# Designing a minibinder for a Bacillota PTS EIIA type-2 domain-containing protein

Target sequence: MVHNSKISDFISTDNIIVGMNAVSREDAIKQLSNILQKNGVVNDAEAFNQDVLAREKQSTTGIGNNIAIPHGKSASVTIPSFIFAKNNSLLEWDSLDGSQVDIIFLMAIQEKDERNEHLEMLANISSRLMDDQFVENIKKENDPQRLLKIFTKN

Starting binder: MSEELKKLLKQLKRLKIIYFYMSNLLKEELDKSKDPEEKEMIERLRSKLRRDFKKREKEILEKMEEAQ

Predicted structure:
């Protein structure tokens, strides 16, 4: 049992949002950026919001199966982290498979990341998203504590 | 085509989309990096992602062969 950077190092129930009522991709990113500031992950929500939107304009982060992984490298990020959200309605995200999005992993990446912990988080999330059982489990679960357990289970 | 086979084909397509998206993202970070230790770490992450992909691809392909 080798301990590497785990998803649990980057998330708590404060960063698990169920029942979000965003009306667009841009609205979802804005709402989640505000929560990240409230939770101390980001010190300037609007700067972070703009950094994520700028990255999204380069290419979509809608990777299919109703999932998006927006992210931004930003000077406003104090600790690398991600925020998980389930939106009550489906959102247009220009996804690679044509699907709409209601599951969002927003990743906050430090502009100076000398330990590369965000890359380990990104790779870990990627491997989990390739697991159909993991995706099915997060689609079904709406209790933040149980979602946290799903994220922290190897 | 059977419903099981249709489900497996969708799983395989989703697997490939996620893998290639994330593999390209890590490639971009690798290409930007100027630190040999960082490059080595990114290459290890890319190798692990590829192994996970191949394992799941094989599982799906075997199930598709059984379902035909």
């Amino acid at each position: 049992m080798v301990h590497n950077s785990k998803i649990s190092d980057f998330i708590s129930t404060d960063n698990i949002i169920v029942g979000m009522n965003a009306v667009s991709r841009e609205d979802a990113i804005k709402q989640l950026s505000n929560i990240l500031q409230k939770n101390g992950v980001v010190n300037d929500a609007e700067a972070f919001n703009q950094d994520v939107l700028a990255r999204e304009k380069q290419s979509t982060t809608g990777i299919g199966n109703n999932i998006a992984i927006p992210h931004g490298k930003s000077a406003s990020v104090t600790i690398p982290s991600f925020i998980f959200a389930k939106n009550n309605s489906l959102l247009e995200w220009d996804s690679l498979d044509g699907s709409q999005v209601d599951i969002i992993f927003l990743m906050a990446i430090q502009e100076k990341d000398e330990r590369n912990e965000h890359l380990e988080m990104l790779a870990n999330i990627s491997s989990r998203l390739m697991d159909d059982q993991f995706v099915e489990n997060i689609k079904k679960e709406n209790d933040p504590q149980r979602l946290l357990k799903i994220f922290t289970k190897n | 085509m059977s419903e099981e086979l249709k489900k497996l084909l969708k799983q395989l397509k989703r697997l490939k989309i996620i893998y290639f998206y994330m593999s390209n993202l890590l490639k971009e970070e690798l290409d930007k990096s100027k630190d040999p230790e960082e490059k080595e770490m990114i290459e290890r992450l890319r190798s692990k992602l590829r192994r996970d992909f191949k394992k799941r691809e094989k599982e799906i392909l075997e199930k598709m062969e059984e379902a035909q």

All structures and changes in binding described here come from computation, and none has been measured.

## The middle of helix 1

Q: The binder's Tyr21 rests against target Ile63, Ile69 and Leu96. With the starting design as the template, what does Y21M do?

A: It is expected to hurt badly. Methionine keeps only the Ile63 contact, and binder Arg14 loses its hydrogen bond to target Asn65. A broad ring probably covers this hydrophobic patch better than a slender chain can.

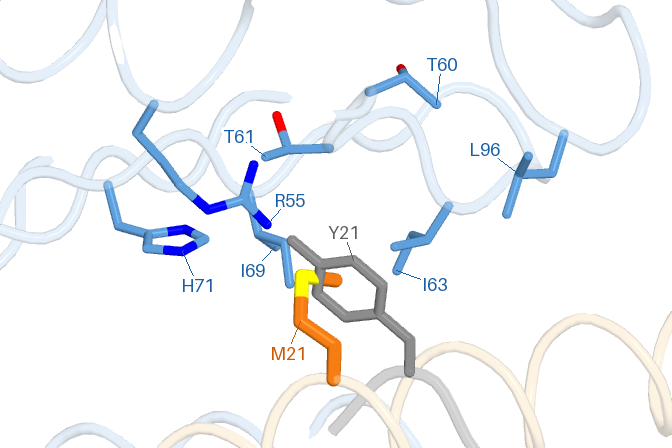
Y21M, with the old side chain in gray, the new one in orange and target residues, including Ile63, Ile69 and Leu96, in blue. These views use one predicted model apiece and draw its polar contacts as dashes; the description keeps to bonds found in a majority of the models.

Q: Binder Ile18 touches target Leu129 and Met130. How does I18M fare?

A: This substitution is expected to hurt. Methionine keeps both contacts and adds target Ile63, while binder Arg14 loses its hydrogen bond. The local contacts do not explain the setback, though fixing a more flexible chain in place may carry a cost.

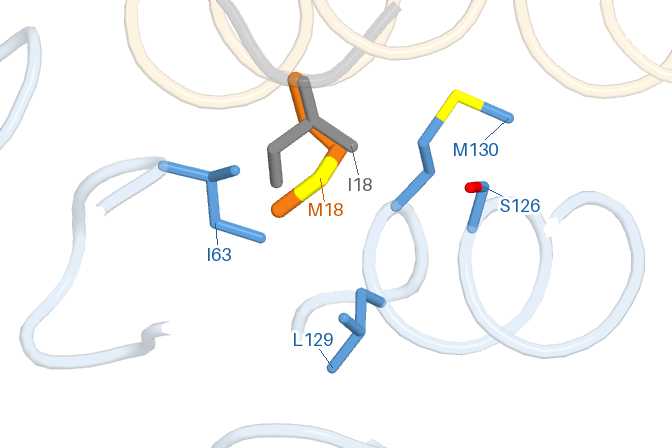
I18M beside target Ile63, Ser126, Leu129 and Met130.

Q: What if the same isoleucine, next to target Leu129 and Met130, undergoes I18L?

A: Predicted binding hardly moves, so the template keeps Ile18. Leucine retains both partners and also reaches target Ile63 and Ser126. Either branched hydrophobic residue seems to suffice, and extra contacts need not bring a gain.

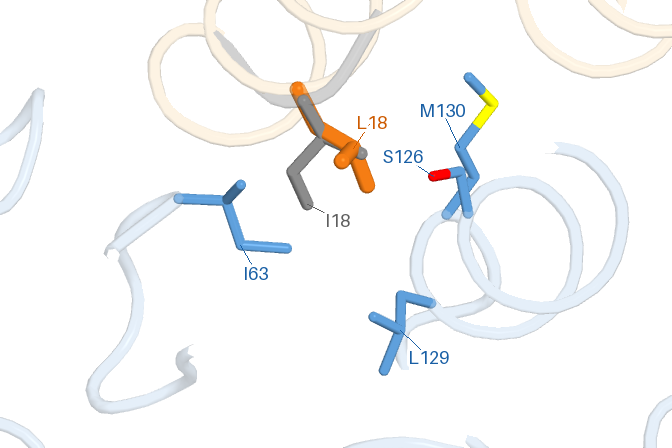
I18L among target Ile63, Ser126, Leu129 and Met130.

Q: Binder Met22 lies against target Ile69, Leu122 and Ser126. What follows from M22W?

A: Tryptophan is expected to hurt. It meets the same target residues, and binder Lys48 gains a hydrogen bond to target Ser127, but binder Ile18 leaves target Leu129 and binder Arg14 loses its hydrogen bond. The bulky ring may disturb the seating of helix 1.

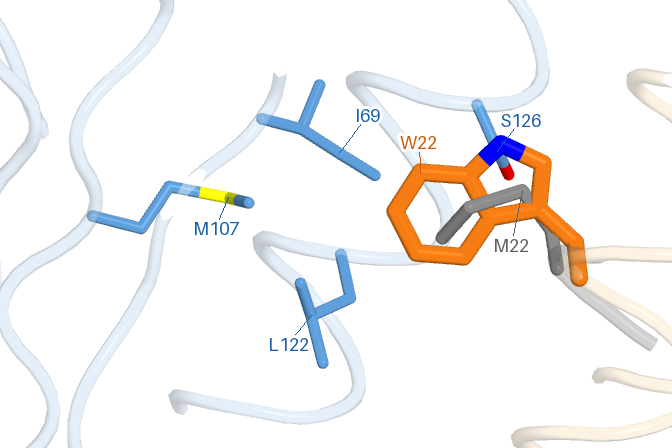
M22W with target Ile69, Met107, Leu122 and Ser126.

## From target Leu119 to Met130

Q: Further along helix 1, binder Glu29 forms a salt bridge with target Lys73 and touches Leu119. What is the effect of E29F?

A: The candidate is expected to bind about as well as the template, and is set aside. Phenylalanine gives up the salt bridge and lies against target Leu119 and Leu122. Added nonpolar contact may offset the lost charge pair.

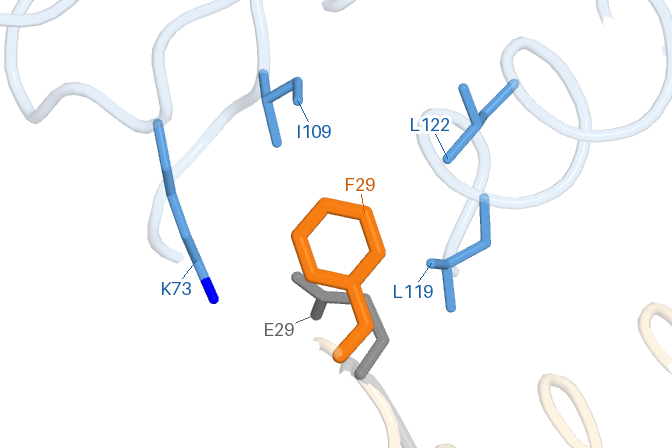
E29F near target Lys73, Leu119 and Leu122.

Q: On helix 2, binder Phe53 contacts target Met130. How does F53V compare?

A: No real change is expected, and Phe53 stays. Valine still reaches Met130, as binder Asp52 now does, and binder Arg56 hydrogen-bonds to the Met130 backbone, though some other contacts disappear. Neighbors may compensate for the smaller side chain.

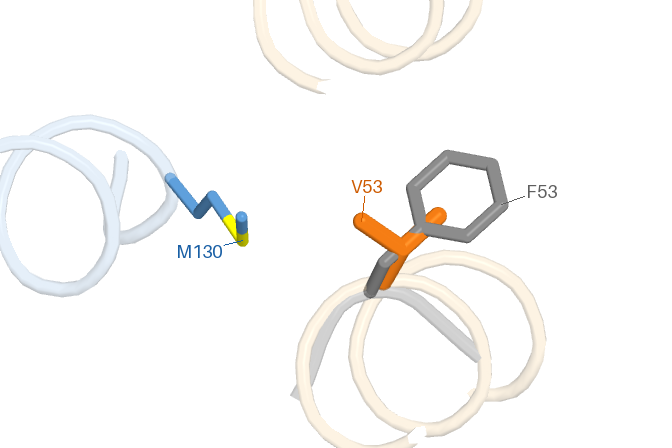
F53V next to target Met130.

Q: Binder Tyr19 meets target Met130 from helix 1. What happens with Y19T?

A: The change is expected to hurt. Threonine only grazes Met130, and binder Ile18 loses contact with it; binder Arg14 trades its hydrogen bond for a salt bridge with target Asp132. Small, beta-branched threonine may support the helix and its packing less well than tyrosine.

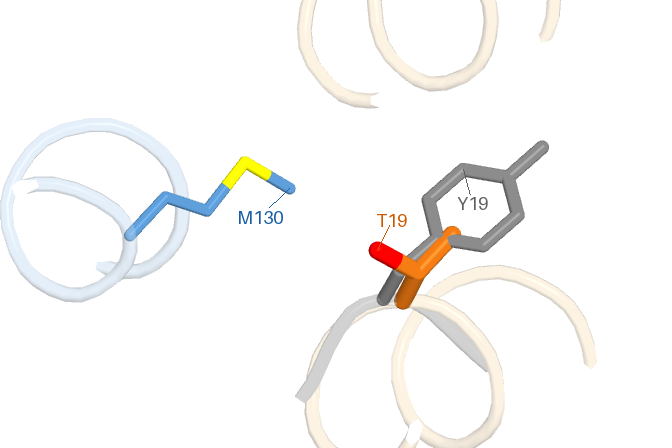
Y19T alongside target Met130.

Q: Lys48, on the binder's helix 2, only brushes target Ser127. What does K48Q bring?

A: It is expected neither to help nor to hurt, and the template stands. Glutamine finds no lasting target contact, which suggests a peripheral position. Binder Arg14 loses its hydrogen bond here too, so that loss alone is unlikely to explain the earlier setbacks.

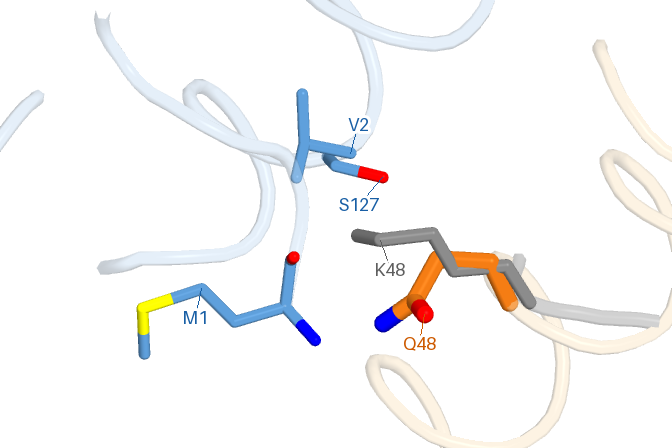
K48Q with target Met1, Val2 and Ser127.

Q: Back on helix 1, binder Met22 sits among target Ile69, Leu122 and Ser126. What does M22Q do?

A: Glutamine is expected to hurt, so methionine remains. The new side chain touches Ser126 and hydrogen-bonds to it, but lets go of Ile69 and Leu122. Taken with the tryptophan result, this suggests that the site prefers a nonpolar side chain of moderate size.

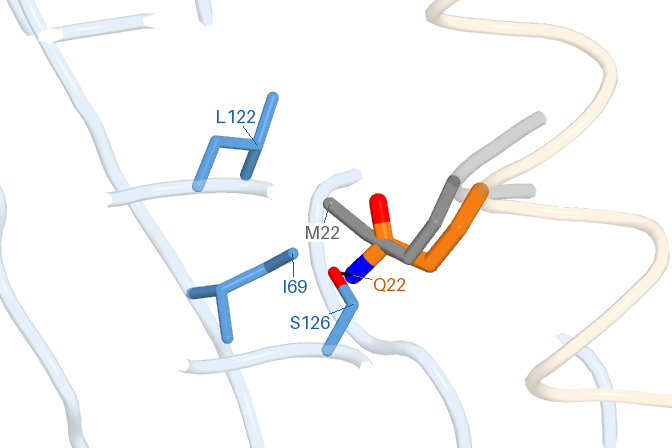
M22Q among target Ile69, Leu122 and Ser126.

## Near the target's loops

Q: Binder Arg14, on helix 1, both touches and hydrogen-bonds to Asn65 in a target loop. How does R14N fare?

A: Asparagine is expected to help, and this candidate becomes the template. Asn14 stays against Asn65 without the hydrogen bond. No new contact explains the gain; perhaps a short, neutral side chain is easier to accommodate here than a long, charged one.

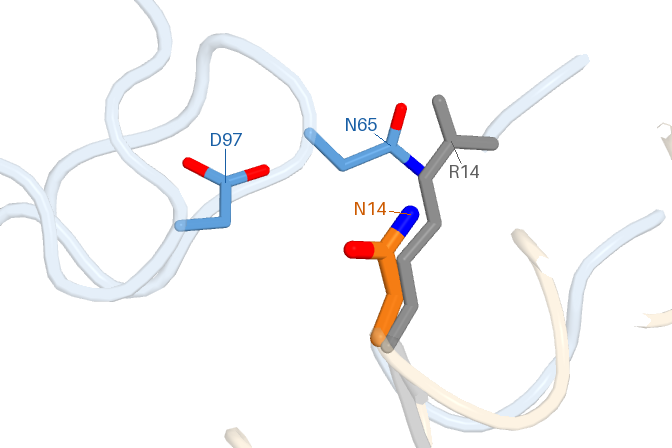
R14N near target Asn65 and Asp97.

Q: The next binder residue, Leu15, leans on target Met130. What comes of L15Y?

A: Predicted binding stays level, so tyrosine is not adopted. It keeps the Met130 contact and hydrogen-bonds to the target backbone at Met130 and Asp132. Meanwhile binder Asn14 parts from target Asn65 and binder Tyr21 from target Ile69, possibly canceling the benefit.

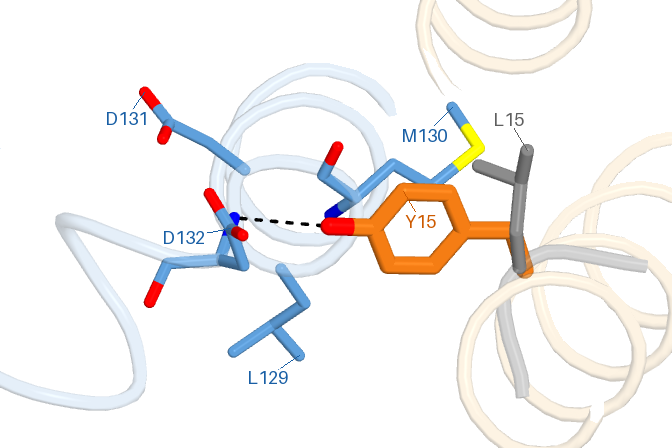
L15Y beside target Leu129, Met130, Asp131 and Asp132.

Q: Binder Glu38, on helix 2, rests against Asn116 in another target loop. How does E38L compare?

A: Little difference is expected, and glutamate is kept. Leucine touches Asn116 as well, so the contact does not appear to depend on a negative charge.

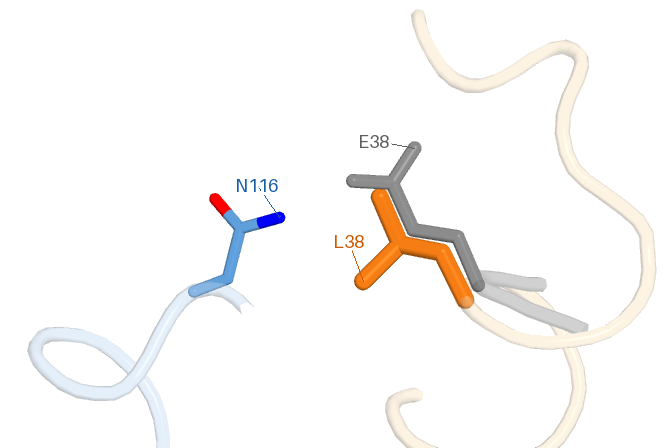
E38L next to target Asn116.

Q: Binder Leu15 still lies against target Met130 in the template. What is the effect of L15A?

A: This substitution is expected to help, and it joins R14N in the template. Alanine is close enough to keep touching Met130, and binder Asp52 now settles against target Ser127. A small residue that favors helices may let the binder sit more comfortably than either leucine or tyrosine allows.

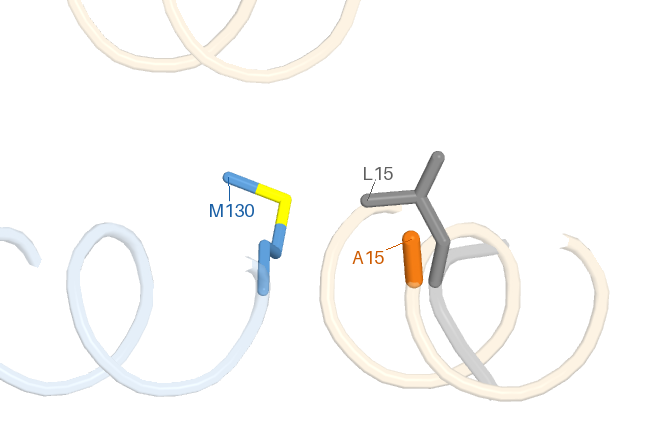
L15A beside target Met130.

## The target helix and the loop leading into it

Q: Binder Leu26, on helix 1, contacts target Leu119. What happens with L26Y?

A: Tyrosine is expected to hurt a great deal. It still meets Leu119, and binder Leu25 gains target Leu122, but binder Ala15, Met22 and Leu45 lose touch with target Met130, Ala123 and Glu120, respectively. Changes spread across both helices suggest that the larger side chain shifts how the binder sits.

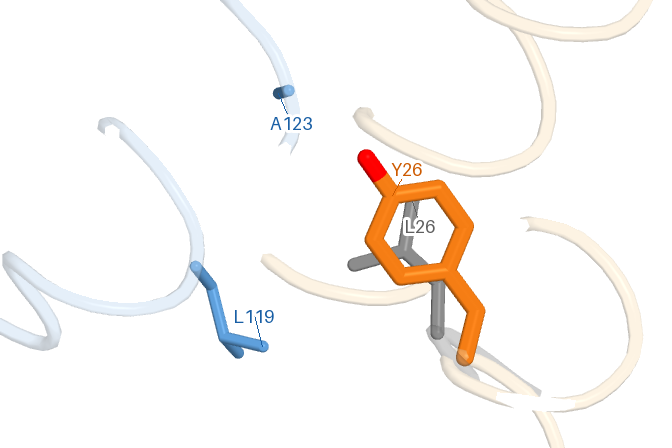
L26Y with target Leu119 and Ala123.

Q: In the current template, binder Glu29 touches target Leu119 and shows no salt bridge. What follows from E29L?

A: The candidate is expected to bind far less well, and is dropped. Leucine only skims Leu119, while binder Leu26 loses that same partner and binder Ile17 leaves target Asp97. Phenylalanine was tolerated here in the earlier template, so poor fit against Leu119 seems a likelier cause than the loss of charge alone.

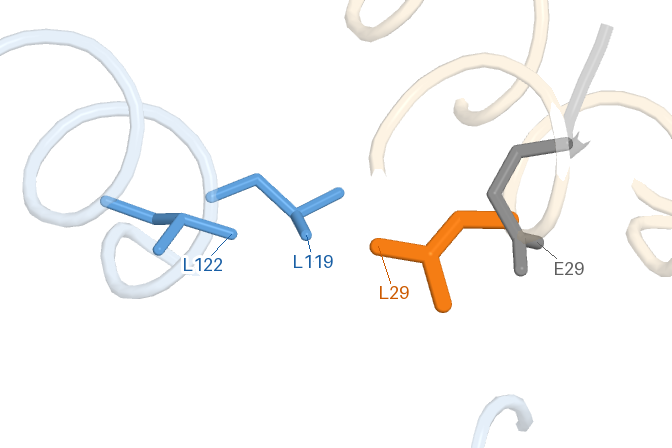
E29L near target Leu119 and Leu122.

Q: Binder Glu38 now hydrogen-bonds to target Asn116 as well as touching it. What does E38Q bring?

A: It is expected to leave binding much as it is, and the template is unchanged. Glutamine preserves both the contact and the hydrogen bond. As with leucine at this position, removing the charge seems to cost little.

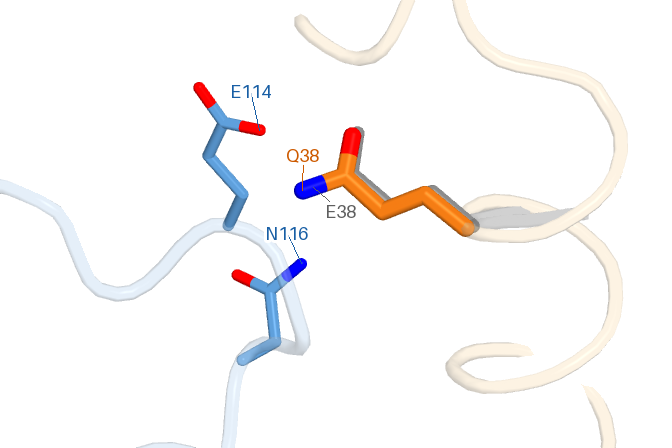
E38Q with target Glu114 and Asn116.

Q: On helix 2, binder Leu45 lies across target Leu119 and Glu120. How does L45V fare?

A: Neither gain nor loss is expected, so Leu45 stays. The shorter valine keeps only Glu120. Binder Asp35 and Glu37 form salt bridges with target Arg115, while binder Glu38 and Met41 no longer press against target Asn116. The new charge pairs may balance the lost packing.

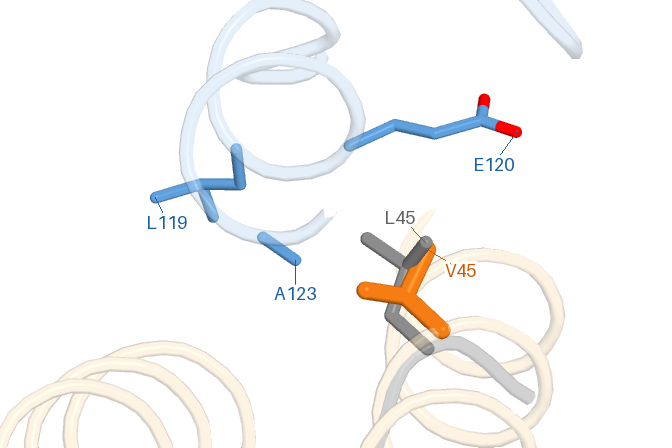
L45V among target Leu119, Glu120 and Ala123.

Q: Binder Tyr19 makes only glancing contact with target Met130 in this template. What comes of Y19F?

A: Predicted binding is essentially the same, and tyrosine is retained. Phenylalanine touches Met130 just as lightly, and binder Glu38 no longer rests against target Asn116. Set beside the threonine result, this suggests that the ring matters more than its hydroxyl group, perhaps as support for neighboring side chains.

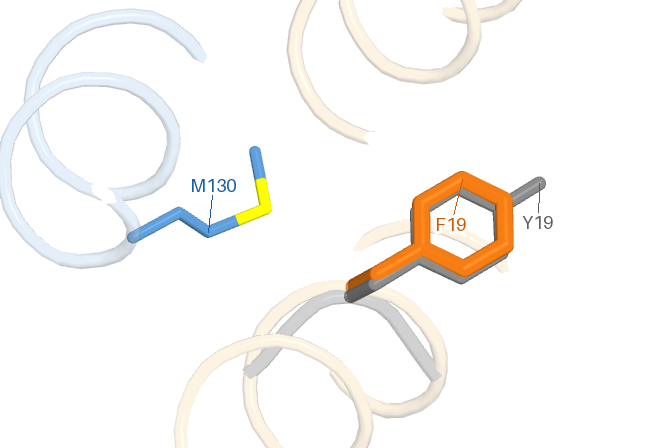
Y19F alongside target Met130.

## The whole interface

The best design carries R14N + L15A. It is predicted to bind better than the starting design, and its interface is modelled with confidence.

Final binder: MSEELKKLLKQLKNAKIIYFYMSNLLKEELDKSKDPEEKEMIERLRSKLRRDFKKREKEILEKMEEAQ

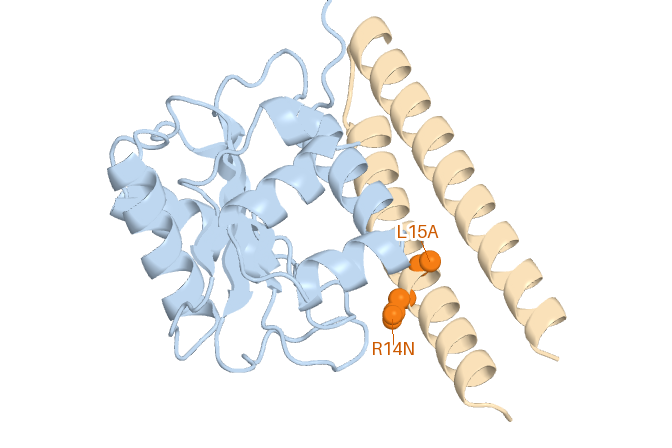
The final complex, with the target in pale blue, the binder in pale orange and the side chains of R14N + L15A as orange spheres.

The predictions favor a binder whose helix 1 lays a closely fitted hydrophobic face on the target. Binder position 21 needs a broad ring over target Ile63, Ile69 and Leu96. Position 18 suits isoleucine or leucine against target Leu129 and Met130, position 22 suits methionine by target Leu122 and Ser126, and position 26 suits leucine on target Leu119. Earlier in the helix, smaller residues are favored: asparagine at 14, facing target Asn65, and alanine at 15, facing target Met130. Position 19 does best with an aromatic ring, and position 29 accepts glutamate or phenylalanine.

Helix 2 adds nonpolar contacts with target Leu119 and Met130, hydrogen bonds to target Asn116 and Ser127, and a salt bridge from binder Arg56 to target Asp131. It tolerates the substitutions tried at 38, 45, 48 and 53, though none is expected to help.

The changes most strongly disfavored are methionine at 21, tyrosine at 26 and leucine at 29. The predictions also argue against methionine at 18, threonine at 19, and a very bulky or polar residue at 22. An added hydrogen bond or contact appears to be worth little if it disturbs the hydrophobic packing of helix 1.